Substitutions in a helical minibinder against a bacterial ATP-binding protein

The binder covered a surface of a bacterial ATP-binding protein made of β-strands and neighboring loops. The strands presented mostly hydrophobic side chains, while the loops offered exposed backbone and some acidic residues. All structures and binding effects described here were inferred by computation, and none was observed experimentally.

Target sequence: MQQGESLTLEFKSDAKCLPDCDLIAAVVSLANTNGGSLILGVEGSGEVTGLHRKHQSMQGLSAFIANKTTPPVFVEVIGHQLDDCTIAQIIVQKSRQLISTSEDLLQHRRFVVA

Starting binder sequence: MLEEIIREAAREMSRFRDPEIAERMLRNFVRFVERRRNAPNAERRARSFLRILLSILETNDELERRQQ

Here is the predicted structure of the unmutated complex.
Amino acid sequence: MQQGESLTLEFKSDAKCLPDCDLIAAVVSLANTNGGSLILGVEGSGEVTGLHRKHQSMQGLSAFIANKTTPPVFVEVIGHQLDDCTIAQIIVQKSRQLISTSEDLLQHRRFVVA
Amino acid sequence: MLEEIIREAAREMSRFRDPEIAERMLRNFVRFVERRRNAPNAERRARSFLRILLSILETNDELERRQQ
């Protein structure tokens, strides 16, 4: 029986500007499990709503993620143009080290090794 | 027309290693097409989104190969 795994492809809405904590949590989850892509600008319903104006810079997204993860996670971000919208594909490689958010370290949270 | 594009999407997505991800992507594609069925340039928009989804799937498949 095939064991259920974490999703390696995840869609997130950015219509109301995805909160920083949710963006970082999604990246950290992918990095600590199987890696994958986080797609910003697509609703769970499949509707393409695009990136918020604050997330239009692919380099800005990658720099923000590296700054908020410990050790830093260096992602590749690809912009895709569809109609009048841009969506972002954030490519996250599986990490050999357990990744945390910088905010989690300030809270002194313990990590569970599975 | 649009049904033909949906069948093309199903064929193309069946070629990827992770059938569960491919099925989810096809479902998202079908939802996109149905929501825009009566819009101007529905076929062009469907093909553009299909191209993007196939690019995303190809990237994901490559990432999975590197991690095995």

The 68-residue binder met this surface with its second and third helices. Binder Ile21 and Met25 lay against target Leu9, while Phe32, Phe49 and Ile52 gathered around target Leu82. Farther along helix 3, Ile56, Thr59 and Leu63 covered a stretch running from target Ile39 to Gln93. Each mutant was made from, and compared with, the reference, meaning the best design up to that point. All substitutions were in the binder.

Asp18Leu gave a predicted gain and became the reference. Position 18 lay in the loop before helix 2, and neither side chain held a steady contact with the target, so the contacts did not explain the result. Removing a negative charge near target Glu5 may have helped.

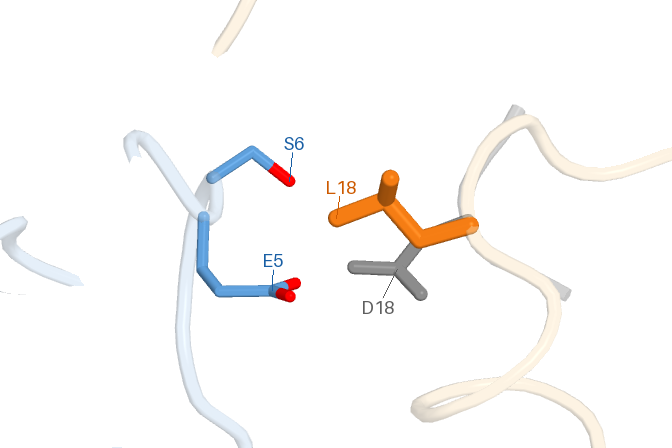
Asp18Leu beside target Glu5 and Ser6, with the old side chain in gray, the new one in orange and target residues in blue. In every panel, a dashed line is a polar contact in that particular model; the description keeps to bonds found in a majority of the models.

Leu63Gln ranked worse and was dropped. Near the end of helix 3, the leucine had rested on target Ile91 and Gln93, whereas glutamine formed a hydrogen bond to the backbone of target Val92. Binder Gln67 also lost its bond to the backbone of target Lys94. The new polar contact apparently did not make up for the nonpolar packing it replaced.

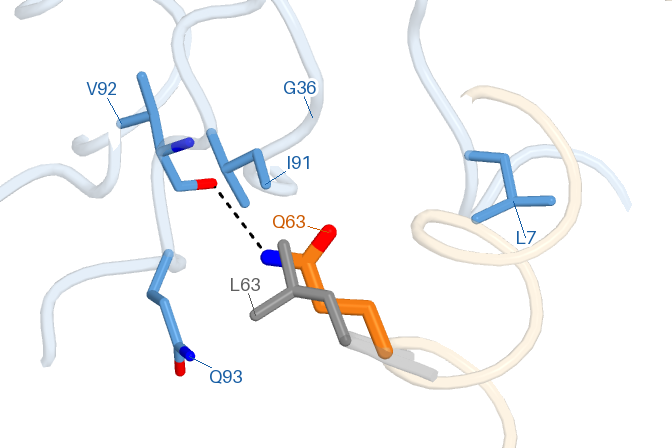
Leu63Gln with target Leu7, Gly36, Ile91, Val92 and Gln93.

Ile56Pro caused a large predicted loss and was not kept. From the middle of helix 3, isoleucine had reached target Leu9, Ile39, His80 and Gln89, but the mutant could not be placed reliably on the target. Proline lacks the amide hydrogen that a helix needs, so it probably disturbed the helix as well as removing a central side chain.

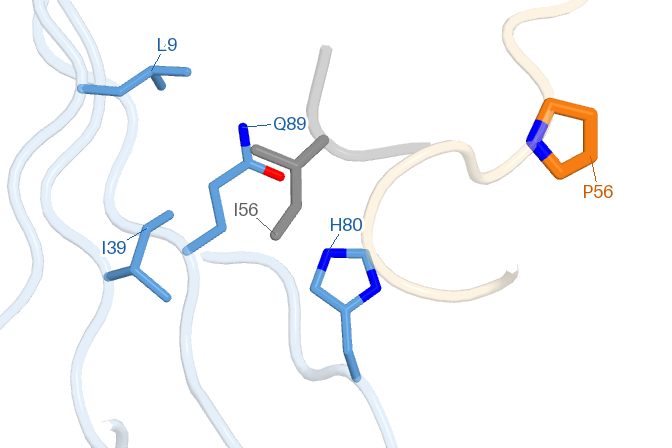
Ile56Pro, laid onto the earlier design's pose, with target Leu9, Ile39, His80 and Gln89.

With Leu63Val, predicted binding was much weaker, and leucine stayed. Valine touched target Leu7 instead of Ile91 and Gln93. Binder Thr59 also came away from target Ile91, and Gln67 lost its bond to target Lys94. Being hydrophobic was evidently not enough here: valine is shorter than leucine and less suited to a helix, and either difference could have mattered.

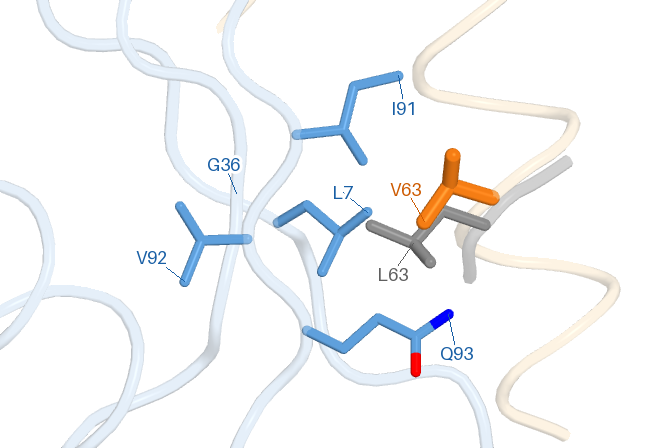
Leu63Val with target Leu7, Gly36, Ile91 and Gln93.

Leu63Trp was far inferior by the score and was discarded. The modelled binding arrangement was too uncertain for any new contacts to be read. The space beside target Ile91 and Gln93 that had accommodated leucine was plausibly too tight for a rigid indole ring.

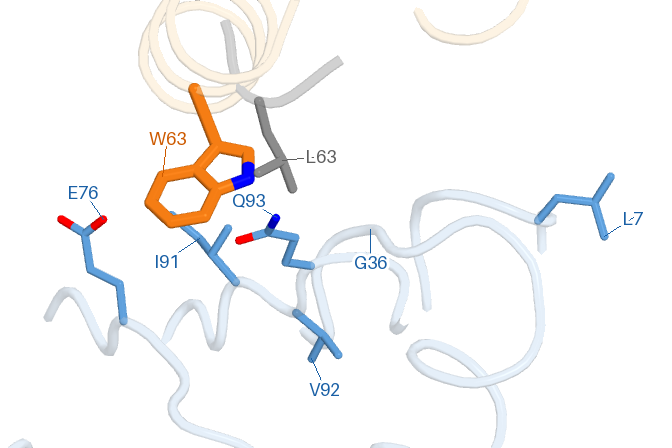
Leu63Trp with target Gly36, Glu76, Ile91 and Gln93.

Met25Ala ranked better and was carried forward. The methionine in helix 2 had lain against target Leu9 and Phe11, and alanine only grazed Leu9. Meanwhile, binder Leu53 in helix 3 gained a contact with target Phe11. Shortening the side chain may have let the two helices settle more comfortably around that ring, with alanine's preference for helices as a further benefit.

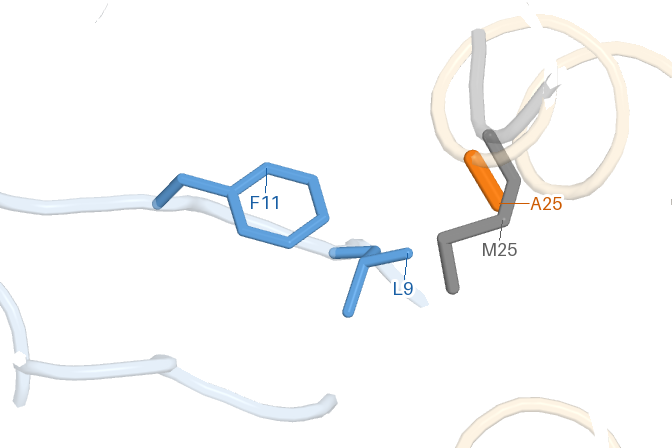
Met25Ala with target Leu9 and Phe11.

Phe32Met brought a predicted loss, so phenylalanine was retained. Its ring had extended from helix 2 across target Gly46, Val48 and Leu82, while methionine kept only the contact with Gly46. A narrow, flexible chain seemed unable to cover this hydrophobic patch as the broad ring had.

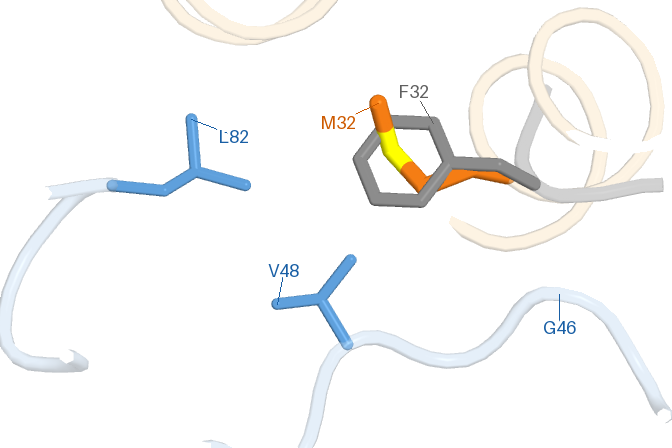
Phe32Met with target Gly46, Val48 and Leu82.

Asn60Leu together with Leu63Lys ranked far worse, and neither was kept. In helix 3, Leu60 exchanged the asparagine's hydrogen bond to target Ser37 for packing against Leu7, Gly36 and Ser37. Lys63 still touched target Ile91 and formed a salt bridge with Glu76, but left Gly36 and Gln93. The binder shifted on the target, and its Gln67 lost the bond to the backbone of target Asn34. The loss could not be assigned to either substitution alone, although it agreed with the earlier results at position 63.

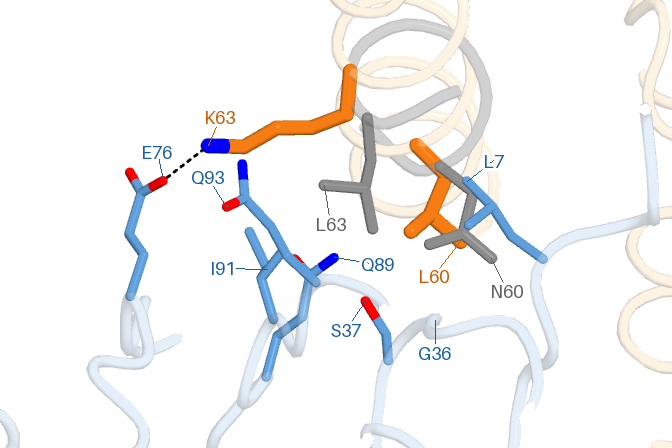
Asn60Leu and Leu63Lys with target Leu7, Gly36, Ser37, Glu76 and Ile91.

Leu18Tyr left predicted binding about the same, and the reference stood. Tyrosine reached from the loop to target Ser6, where leucine had made no lasting contact. Touching this small polar residue at the edge of the site apparently added little.

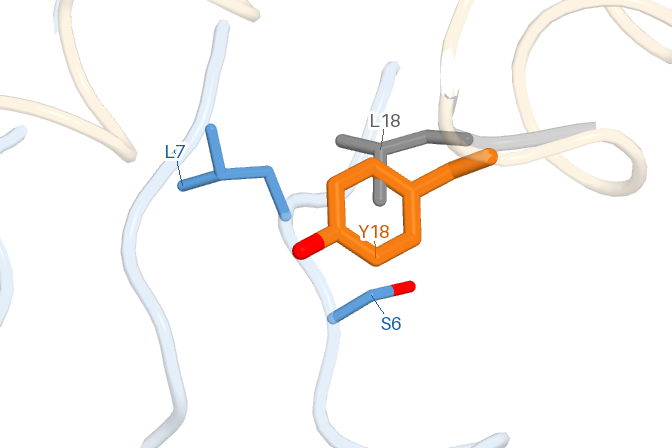
Leu18Tyr with target Ser6 and Leu7.

The combination of Glu20Arg and Asn28Val, both in helix 2, was superior by the score and became the reference. Glu20 had only brushed target Gln3, and arginine found no steady partner in this model. Valine sat against target Phe11, as asparagine had. A nonpolar side chain may have suited that ring better, and the charge reversal may have suited the nearby target Glu5, but the two substitutions were not tested separately.

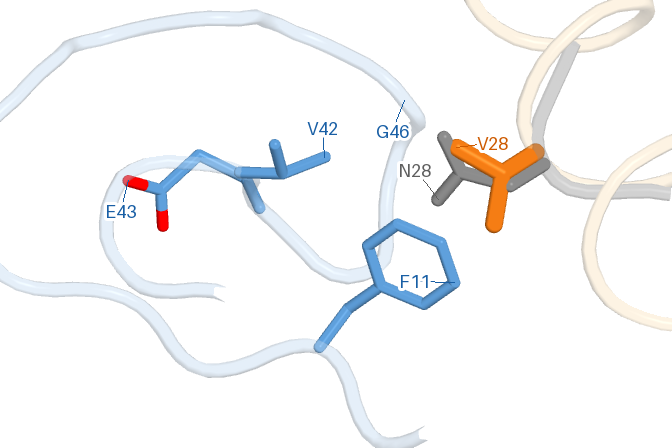
Asn28Val with target Phe11, Val42, Glu43 and Gly46.

For Leu53Phe with Leu63Ser, both in helix 3, the predicted loss was large, and the pair was dropped. Position 53 moved from target Phe11 to Leu82. Serine scarcely reached target Ile91 and Gln93, where leucine had covered these along with Leu7 and Gly36. Binder Phe49 and Ile56 lost their contacts with target Val48 and Ile39, respectively, and a new salt bridge from binder Arg36 to target Asp83 did not rescue the mutant. Either substitution could have unsettled the hydrophobic packing.

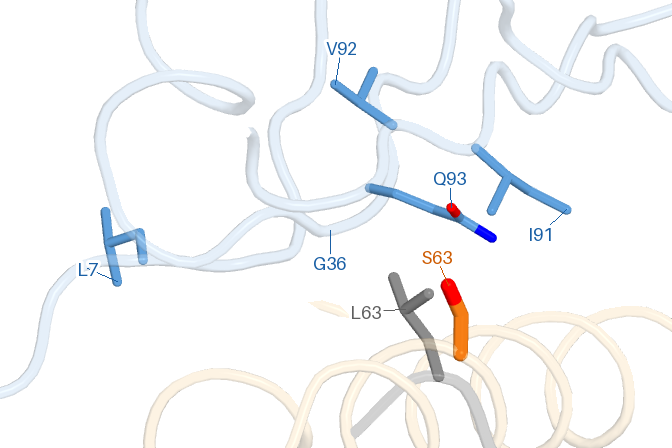
Leu63Ser with target Leu7, Gly36, Ile91 and Gln93.

Asn60Met made predicted binding stronger and was carried forward. The asparagine's hydrogen bond to target Ser37 gave way to packing against Leu9, Gly36 and Ser37. Binder Thr59 traded its contact with target Ile91 for a hydrogen bond to Gln89, and binder Arg20 now touched target Glu5. Methionine's flexible, nonpolar chain probably fitted along the small Gly36 and Ser37 while extending the hydrophobic cover over Leu9.

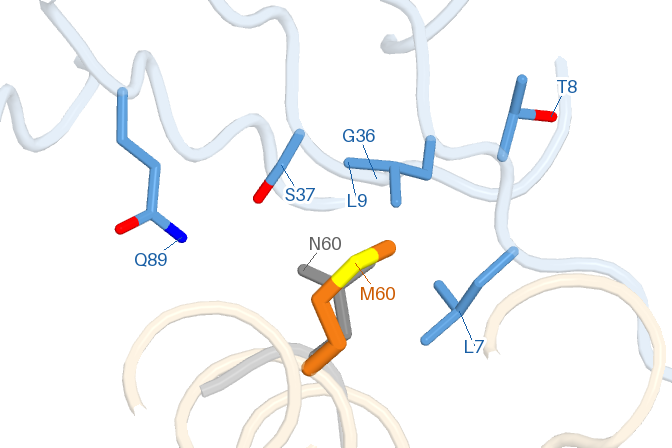
Asn60Met with target Leu9, Gly36, Ser37 and Gln89.

Arg36Asn ranked level with the reference and was not adopted. Arginine, late in helix 2, had formed a salt bridge with target Glu47, whereas asparagine had no consistent partner. Exposed salt bridges compete with water and often contribute little, which may be why this one was dispensable.

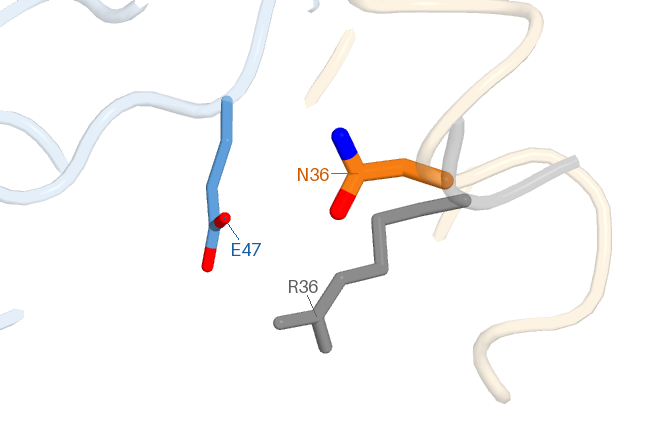
Arg36Asn with target Glu47.

Met60Trp ranked much worse, and methionine stayed. Tryptophan lay against target Thr8 and Gly36, giving up Leu9 and Ser37, and binder Gln67 no longer rested on target Lys94. The bulky ring was probably unable to follow the path that methionine took across the strands.

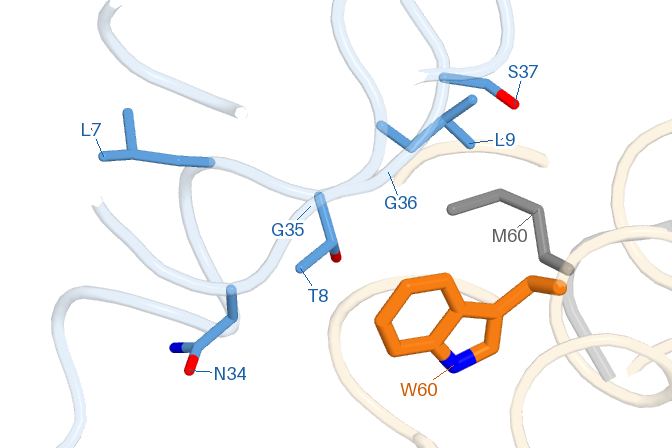
Met60Trp with target Thr8, Leu9, Gly36 and Ser37.

Predicted binding was far weaker with Met60Arg, which was also discarded. Arginine touched target Leu7 in place of Leu9, Gly36 and Ser37. In helix 2, binder Phe32 lost target Gly46 and Leu82, and Arg31 lost its bond to the backbone of target Gly44. Length and flexibility were thus insufficient at position 60, perhaps because a charged tip was poorly tolerated beside target Leu9.

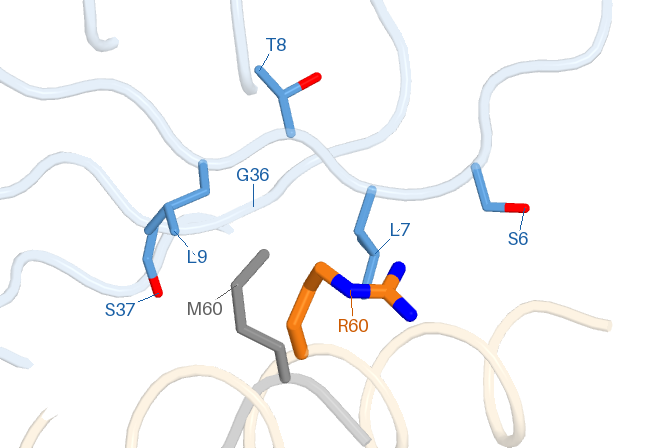
Met60Arg with target Leu7, Leu9, Gly36 and Ser37.

Arg31Gly made no appreciable difference by the score, and the reference was unchanged. From helix 2, arginine had hydrogen-bonded to the backbone of target Gly44 and leaned on Ser45. Glycine made only glancing contact with target Ser45 and Gly46, which suggested that the arginine's hold on this loop contributed little overall.

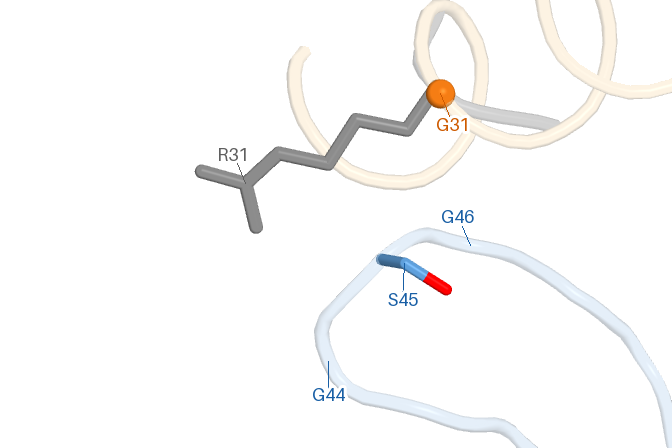
Arg31Gly with target Gly44, Ser45 and Gly46.

Val28Leu gave neither a clear predicted gain nor a loss, so valine remained. Leucine kept the contact with target Phe11 and also reached Val42. This helix 2 position seemed to accept either aliphatic side chain, with no reward for the extra reach.

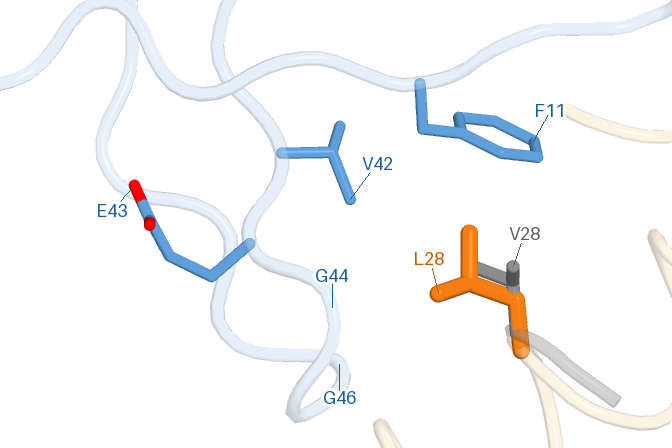
Val28Leu with target Phe11 and Val42.

Leu18Phe ranked about the same as the reference and was not kept. In this background the loop leucine touched target Glu5, and phenylalanine touched both Glu5 and Leu7. As with tyrosine, an aromatic ring at this edge added contact without a predicted benefit.

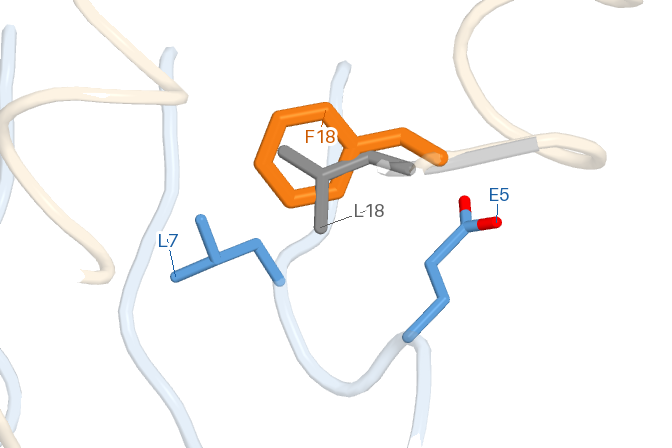
Leu18Phe with target Glu5 and Leu7.

The best design overall carried Asp18Leu, Glu20Arg, Met25Ala, Asn28Val and Asn60Met. It ranked far better than the starting binder, and its interface was predicted with confidence.

Final binder sequence: MLEEIIREAAREMSRFRLPRIAERALRVFVRFVERRRNAPNAERRARSFLRILLSILETMDELERRQQ

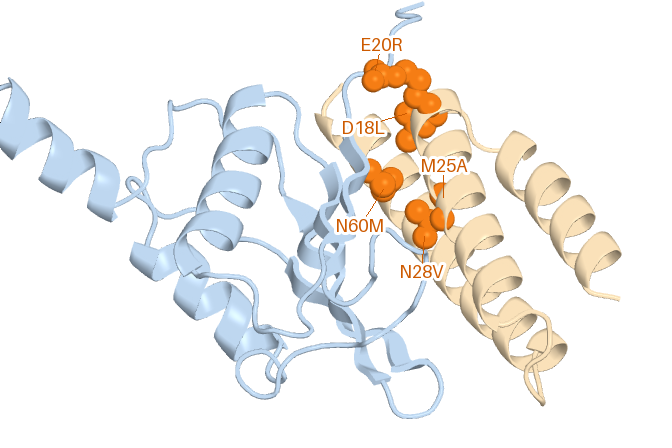
The final complex, with the target in pale blue, the binder in pale orange and the side chains that differ from the start as orange spheres.

The predictions favored a binder that covered the target's strands with closely fitted hydrophobic side chains. Binder Phe32 supplied a broad ring over target Val48 and Leu82, and Ile56 held the center over target Ile39, His80 and Gln89. Position 60 did best with slender, nonpolar methionine against target Leu9, Gly36 and Ser37. At position 63, near target Leu7, Gly36 and Gln93, leucine outranked every mutant that replaced it. Binder Phe49 and Ile52 completed the cover of target Leu82, though neither was varied. Around target Phe11, the predictions favored a small residue at position 25 and accepted valine or leucine at 28, with Leu53 reaching across from helix 3.

The rim was more permissive. Leucine, tyrosine and phenylalanine ranked alike at position 18, where leucine had improved on aspartate. Binder arginines met target Glu5, Glu47 and Asp83 in the final model, but Arg31 and Arg36 could each be replaced without a clear predicted loss. The changes to avoid, according to the predictions, were proline in the middle of helix 3, methionine in place of the ring at 32, a bulky or positively charged side chain at 60, and a shorter, bulkier or polar one at 63.